# Mutating a nanobody against a TfoX N-terminal domain protein

The target is a TfoX N-terminal domain-containing protein from Cellulomonas cellasea. The site in question is largely helical, with neighbouring loops, and mixes charged and nonpolar side chains.

Target sequence: MTTVAQLRKAALDLPEVEEGTHFGMVSFSIRGRGFAAVTEDGAVQLHMDDQDAELGLAAHPTAERLVRMGRPIGIRVPLADVGGQALNGLVHAAWRSRAPKRLAERAD

Starting nanobody (VHH): QVQLVESGGGLVQAGGSLRLSCAASGSISRLFSIGWYRQAPGKERELVAAILSANGGPYYADSVKGRFTISRDNAKNTVYLQMNSLKPEDTAVYYCAARSLTRRSDYWGQGTQVTVSS

Predicted structure:
Amino acid sequence: MTTVAQLRKAALDLPEVEEGTHFGMVSFSIRGRGFAAVTEDGAVQLHMDDQDAELGLAAHPTAERLVRMGRPIGIRVPLADVGGQALNGLVHAAWRSRAPKRLAERAD
Amino acid sequence: QVQLVESGGGLVQAGGSLRLSCAASGSISRLFSIGWYRQAPGKERELVAAILSANGGPYYADSVKGRFTISRDNAKNTVYLQMNSLKPEDTAVYYCAARSLTRRSDYWGQGTQVTVSS
């Protein structure tokens, strides 16, 4: 249902977001800190606070927790399984997890 | 900023029902999530139920699944927790809480007491 084009719009509408590639994946970053990346199988990997990740996992049954070196870093959600408004919320949560606190507060 | 005010708590017999309300002042469309936590004396606060403001399905703790229902009335800027088949172990102070899309801190209400007698 949701496309890479919709993901791109949601991410680039946020302050200071840059699009790039990371190991061949379309990715989005804020001041050099990656917060979203599209995998080859059509999912998006999203950095998130643990509390936001828990809620995202509960709300989206096909989402998976991302863990690196024993630390949760966020969630992974198939784009086909998430609607556009839900995607906007998840992308915003990912961005704020990596954005400077001062900048995140201005976006409110 | 958002202010949250809970109401609807009280004393109820086991097996009974209560509906809690959380009225929000301010726009709840700028929240990532809003939901209910509870804390019994001497225990840690626990998440009971939550909804994502952007069309997420509800979350429920295992201990309340099938008995509690969270819902939202956007016109009234209010979130409800319908609590059915109440048990003495549901006795706690229930807090409405929200996470902002833009802040890392939560908003919290003052809490409402729910007491379930056997």
């Amino acid at each position: 249902m949701t496309t890479v084009a919709q993901l791109r719009k949601a991410a680039l509408d946020l302050p200071e977001v840059e699009e790039g590639t990371h190991f061949g994946m379309v990715s989005f970053s804020i001041r050099g800190r990656g917060f979203a990346a599209v995998t080859e199988d059509g999912a998006v990997q999203l950095h998130m606070d643990d509390q936001d990740a828990e809620l995202g996992l509960a709300a989206h049954p096909t989402a998976e927790r991302l863990v690196r070196m024993g630390r949760p870093i966020g969630i992974r959600v198939p784009l086909a399984d998430v609607g556009g408004q839900a995607l906007n919320g998840l992308v915003h949560a990912a961005w704020r997890s990596r954005a400077p606190k001062r900048l995140a507060e201005r976006a409110d | 900023q958002v202010q949250l005010v809970e109401s609807g708590g009280g004393l109820v017999q086991a097996g009974g029902s209560l509906r809690l309300s959380c009225a929000a002042s301010g726009s709840i469309s700028r929240l990532f999530s809003i939901g209910w936590y509870r804390q019994a004396p001497g225990k840690e606060r626990e998440l009971v139920a939550a909804i994502l403001s952007a069309n997420g399905g509800p979350y429920y703790a295992d201990s309340v699944k099938g008995r509690f229902t969270i819902s939202r009335d956007n016109a009234k800027n209010t979130v409800y927790l319908q609590m059915n088949s109440l048990k003495p172990e549901d006795t706690a102070v229930y807090y409405c809480a929200a996470r902002s899309l833009t802040r890392r801190s939560d908003y919290w209400g003052q809490g409402t007491q729910v007491t379930v007698s056997s």

Residues are numbered sequentially along each chain, not by an antibody scheme. Plausible as they may seem, all structures and binding effects here are computed, not measured. Each candidate is compared with the template, the best design so far. The first template is the starting nanobody, which has no reliably modelled position on the target.

## Candidate 1: L101E

Would the L101E variant bind the target less well than the template?

Prediction: Yes, less well. A greasy CDR3 side chain becomes acidic, but neither version docks convincingly, so contacts cannot explain the decline.

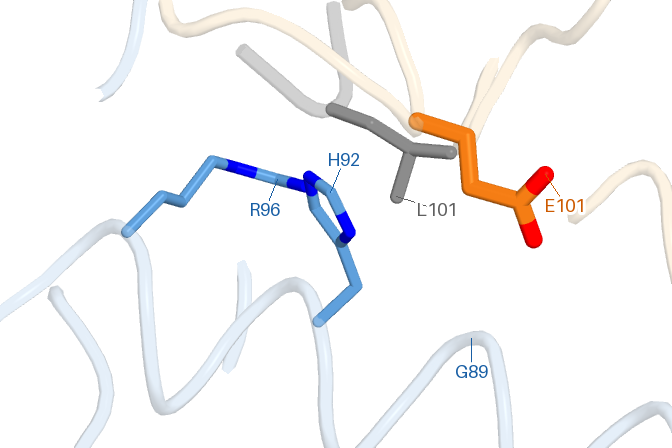
L101E near target G89, H92 and R96, with the old side chain gray, the new one orange and the target's residues blue. Only one of the repeated predictions is pictured each time, with dashes for its possible hydrogen bonds; the discussion ignores those that don't recur across predictions.

## Candidate 2: F32S

Does the F32S variant bind less or more avidly than the template?

Prediction: Less avidly. Serine strips an aromatic ring from CDR1. Lost nonpolar surface may matter, though there is no dependable pose to confirm it.

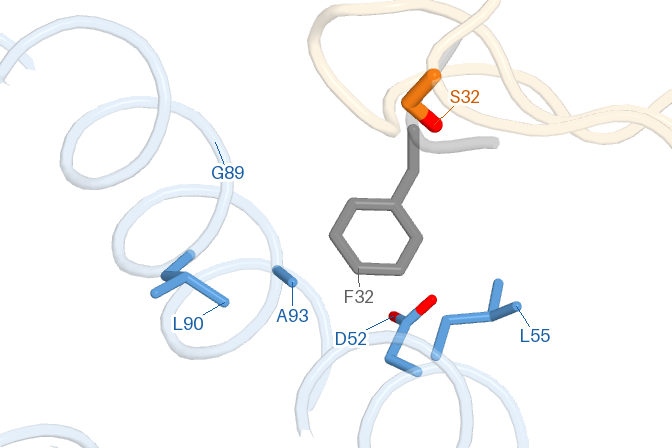
F32S near target D52, L55, G89, L90 and A93.

## Candidate 3: R99M

How does R99M affect the thermodynamic favourability of binding?

Prediction: It goes down. Methionine keeps a long, flexible side chain in CDR3 but drops the positive charge. The nanobody's placement remains uncertain.

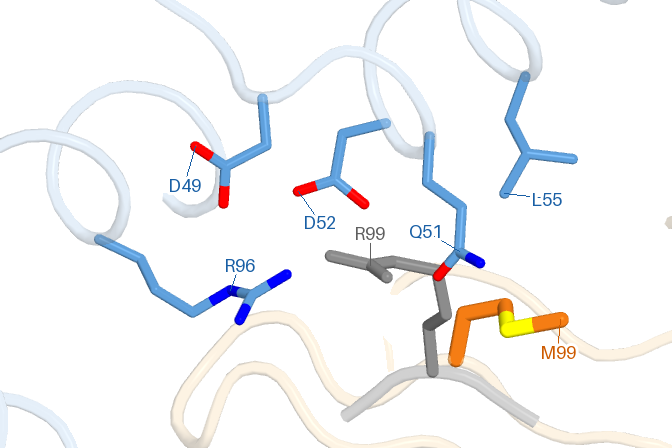
R99M near target D49, Q51, D52, L55 and R96.

## Candidate 4: R99Y

True or false: R99Y strengthens binding.

Prediction: False; binding gets weaker. Tyrosine offers a ring and a hydroxyl in place of the charge, and again no trustworthy contacts emerge.

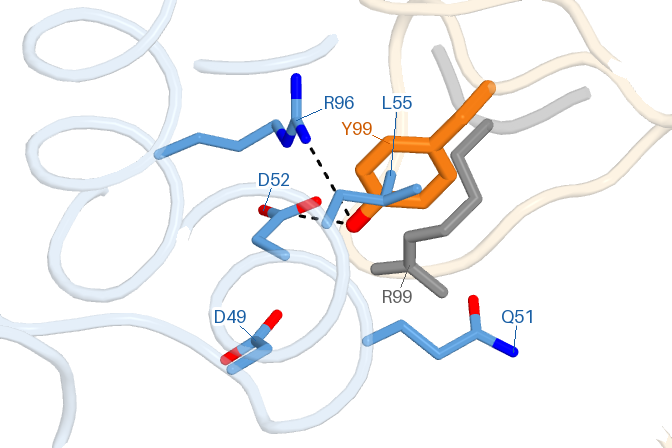
R99Y near target D49, Q51, D52, L55 and R96.

## Candidate 5: F32Q

Is F32Q deleterious to binding?

Prediction: Yes, deleterious. The docking is still unresolved. Glutamine is larger than serine, yet both lose to phenylalanine, suggesting that this position prefers a nonpolar ring.

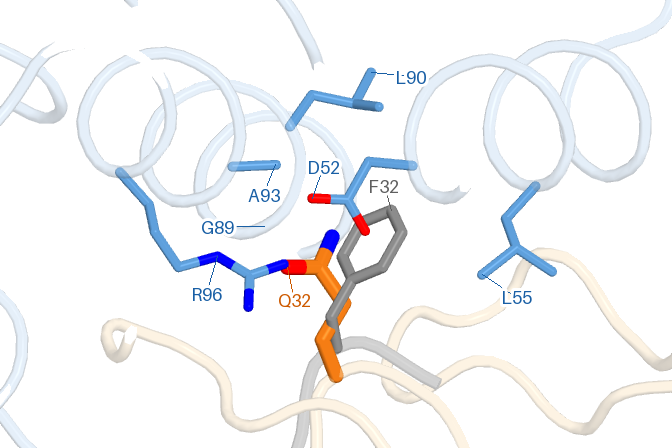
F32Q near target D52, L55, G89, L90, A93 and R96.

## Candidate 6: Y59F

Is the Y59F variant going to bind worse?

Prediction: No, about equally. This CDR2 residue loses only its hydroxyl. The pose stays unsettled, and the template keeps tyrosine.

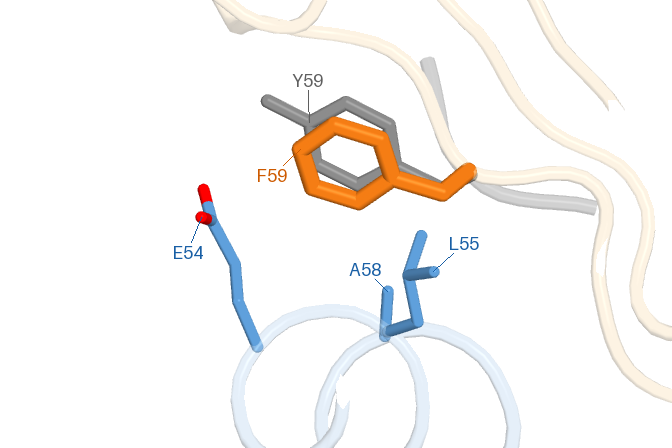
Y59F near target E54, L55 and A58.

## Candidate 7: G57W

Would the G57W variant bind less well than the template?

Prediction: Yes, less well. Tryptophan adds bulk and restricts the CDR2 backbone. Either could be costly, but no credible complex shows which.

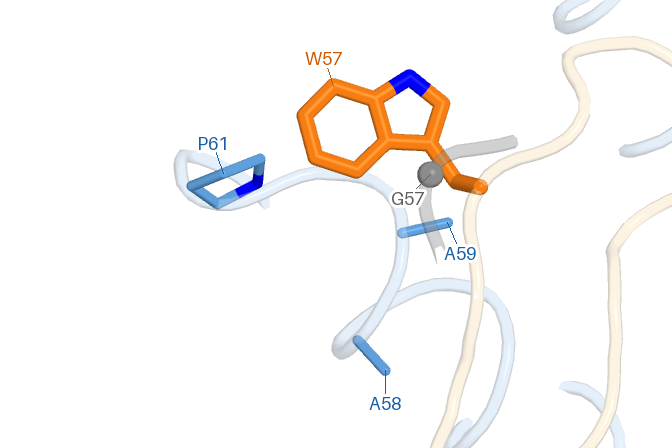
G57W near target A58, A59 and P61.

## Candidate 8: R99Q

Does the R99Q variant bind less or more avidly?

Prediction: Less avidly. Glutamine can still donate hydrogen bonds but, like methionine and tyrosine, is neutral. Charge may be what counts, though the contacts remain undefined.

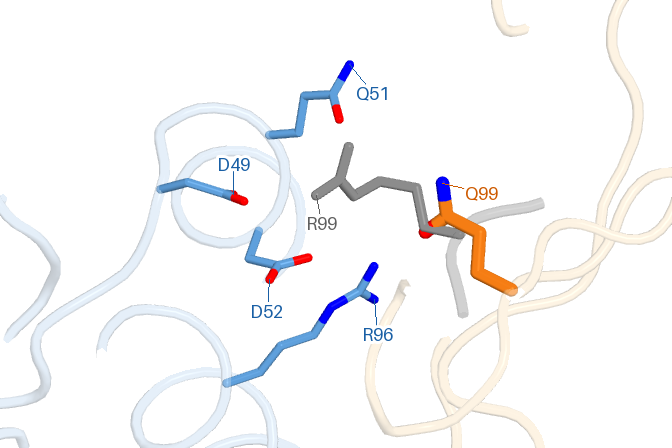
R99Q near target D49, Q51, D52 and R96.

## Candidate 9: D106E

How does D106E affect the favourability of binding?

Prediction: It goes down. The negative charge in CDR3 now extends one carbon further. With neither version securely placed, the cause is unclear.

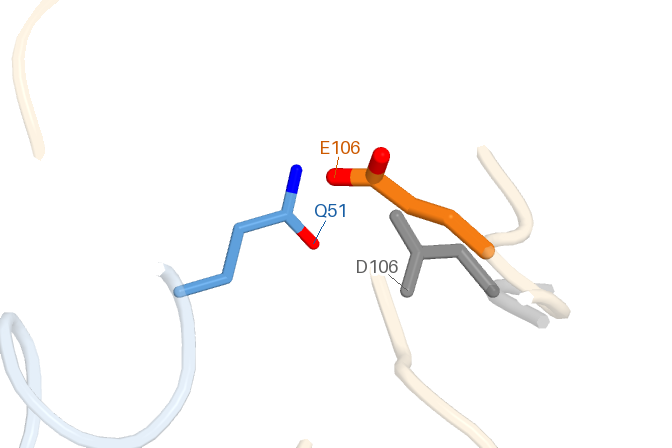
D106E near target Q51.

## Candidate 10: A50D

True or false: A50D strengthens binding.

Prediction: False; binding gets weaker. A small nonpolar CDR2 residue becomes charged. Burying such a charge would be costly, but the pose is too uncertain to show whether that happens.

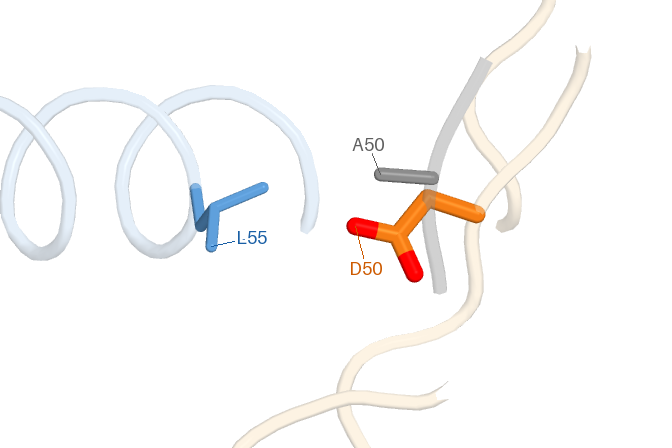
A50D near target L55.

## Candidate 11: N55D

Is N55D deleterious to binding?

Prediction: No; it is highly advantageous. Turning this CDR2 amide into a similarly sized acid gives the first well-defined pose. The new aspartate only grazes target H60 and A86, so its direct contacts hardly explain so large a gain. N55D enters the template.

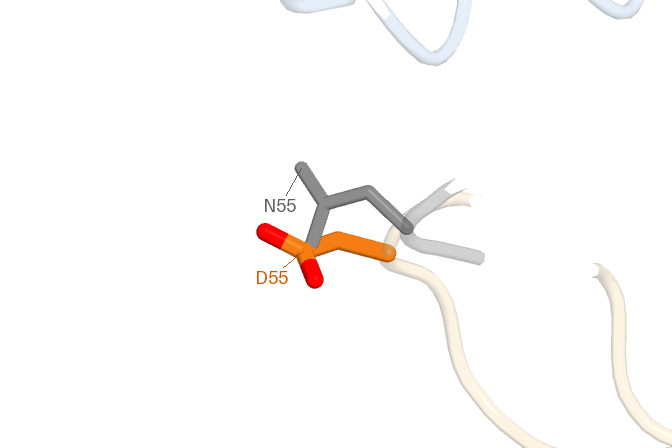
N55D, with no target residue close enough to be drawn.

## Candidate 12: G57S

Is the G57S variant going to bind worse?

Prediction: Yes, far worse. In the template, binder G57 forms a backbone-to-backbone hydrogen bond with target A59, whereas serine merely brushes that residue. Binder F32 gains contact with target L55, but binder A50 loses it, and binder A54 parts from target A86. Since tryptophan also fares badly, the loop may need glycine's flexibility or lack of a side chain.

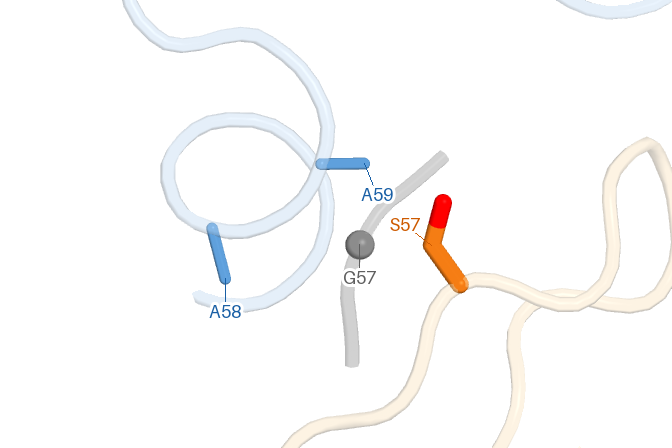
G57S near target A58 and A59.

## Candidate 13: D106K

Would the D106K variant bind less well than the template?

Prediction: No, it would bind far better. Aspartate has no lasting target contact, while lysine hydrogen-bonds to target Q51. That glutamine is flanked by the acidic D49 and D52, which may explain why lysine beats aspartate and glutamate does not.

Elsewhere, binder D55 now hydrogen-bonds to target H60 and rests against A86, and binder R103 forms a salt bridge with target E105. These gains appear to outweigh losing binder G57's bond to target A59 and binder T102's contact with target A107. D106K joins N55D in the template.

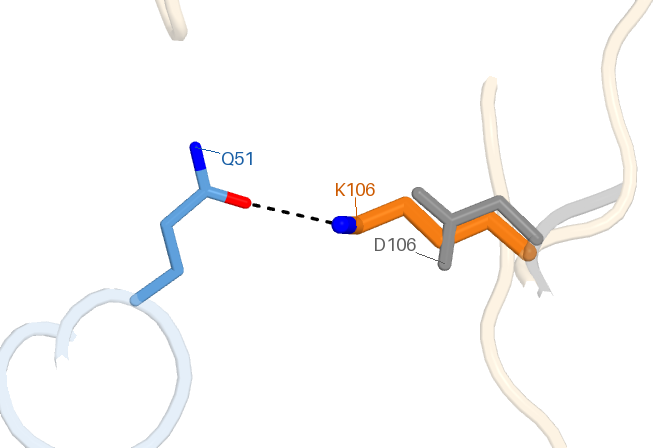
D106K near target Q51.

## Candidate 14: S53I

Does the S53I variant bind less or more avidly?

Prediction: More avidly. Neither serine nor isoleucine at this CDR2 position touches the target consistently, and binder L52 even loses contact with target A59. The contacts leave the gain unexplained, though a branched side chain might steady the loop. S53I is carried forward.

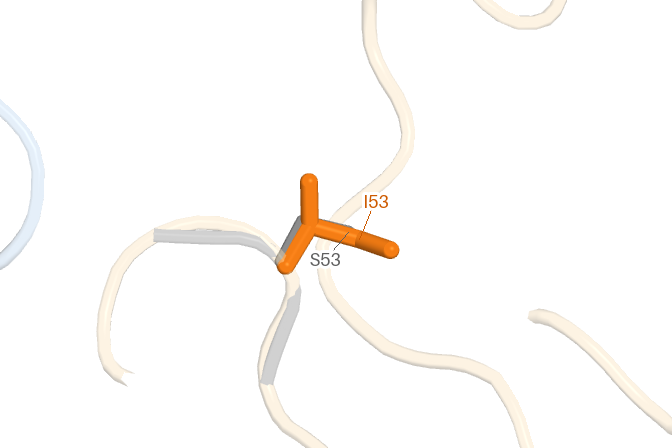
S53I, with no target residue close enough to be drawn.

## Candidate 15: D55L

How does D55L affect the favourability of binding?

Prediction: It goes down. Leucine gives up aspartate's hydrogen bond to target H60 and its contact with A86, settling instead against target L55, A59, G89 and L90.

Other contacts shift too. Binder F32 trades target D52 for R96, while binder A50 and A54 leave target L55 and Q85, respectively. New hydrogen bonds from binder I53 to target Q85, through the backbone, and from binder Y107 to target D108 do not compensate. As asparagine also trails aspartate, the acidic group itself seems to matter.

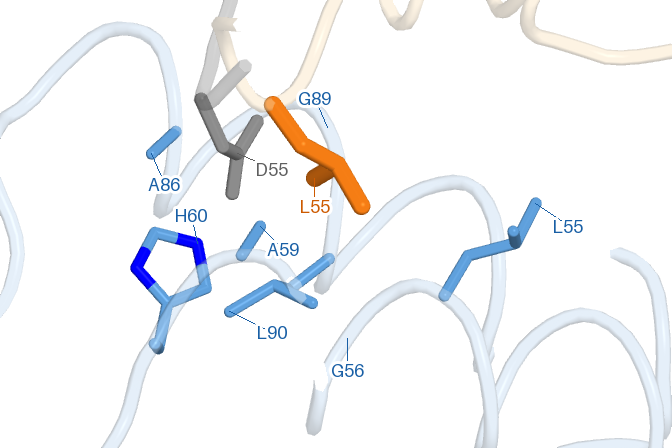
D55L near target L55, G56, A59, H60, A86, G89 and L90.

## Candidate 16: R104F

True or false: R104F strengthens binding.

Prediction: False; binding gets much weaker. This CDR3 arginine hydrogen-bonds to the backbone of target R96 and A99, lies against R96 and A104, and pairs backbone to backbone with A104. Phenylalanine has just a backbone hydrogen bond to target R96 and leans on K101 and E105. Binder S100 also loses its bond to target D108. The likely problem is that the ring cannot replace arginine's hydrogen-bond donors.

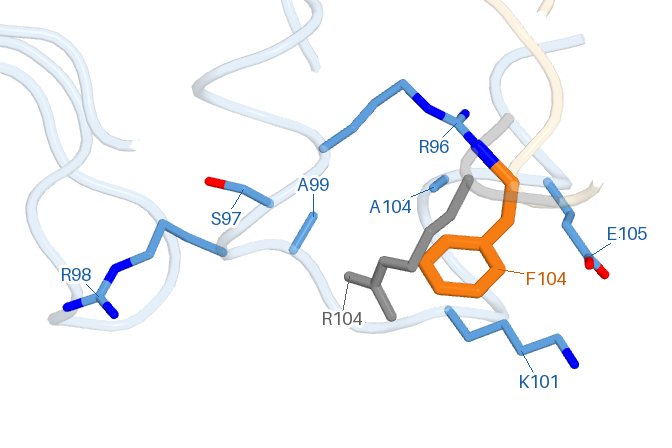
R104F near target R96, S97, R98, A99, K101, A104 and E105.

## Candidate 17: R99N

Is R99N deleterious to binding?

Prediction: Yes, deleterious. Arginine forms salt bridges with target D49 and D52, despite lying close to the like-charged target R96. The short, neutral asparagine loses both bridges and only skims R96. Binder R104 also loses its close fit against target A104, and binder K106 its bond to target Q51. All four neutral replacements at this position do worse, suggesting that the attraction outweighs the repulsion.

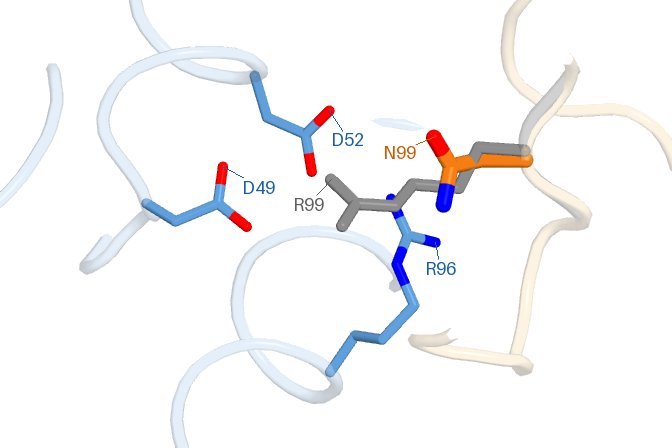
R99N near target D49, D52 and R96.

## What this target wants from a binder

The best design overall is candidate 14, carrying S53I+N55D+D106K. It has a confidently modelled interface and is predicted to bind far better than the starting nanobody.

Final sequence: QVQLVESGGGLVQAGGSLRLSCAASGSISRLFSIGWYRQAPGKERELVAAILIADGGPYYADSVKGRFTISRDNAKNTVYLQMNSLKPEDTAVYYCAARSLTRRSKYWGQGTQVTVSS

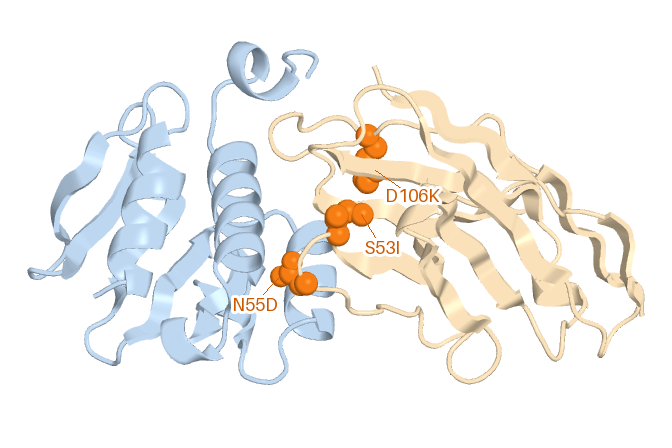
The whole final complex, with the target pale blue, the binder pale orange and the side chains that differ from the start as orange spheres.

The predictions favor long, positive side chains in CDR3: binder R99 for target D49 and D52, binder K106 for target Q51, and binder R104 for the target backbone at R96 and A99. Binder R103 and S105 engage target E105, binder S100 and T102 bond to target D108, and framework Y37 bonds to target Q51, though these binder positions are never varied.

The models also favor nonpolar contact with the helices. Binder F32 lies against target D52, G89 and A93, and binder L101 against target H92. Binder A50, L52 and Y59 gather around target L55. Elsewhere in CDR2, the preferences are aspartate at 55, facing target H60, glycine at 57 and, for unclear reasons, isoleucine at 53.

The changes predicted to hurt are neutral residues at binder position 99, phenylalanine at 104, acids at 50, 101 or 106, polar replacements for F32, asparagine or leucine at 55, and added side chains at 57. The evidence at positions 32, 50 and 101 is less secure, since those comparisons lack a reliable pose.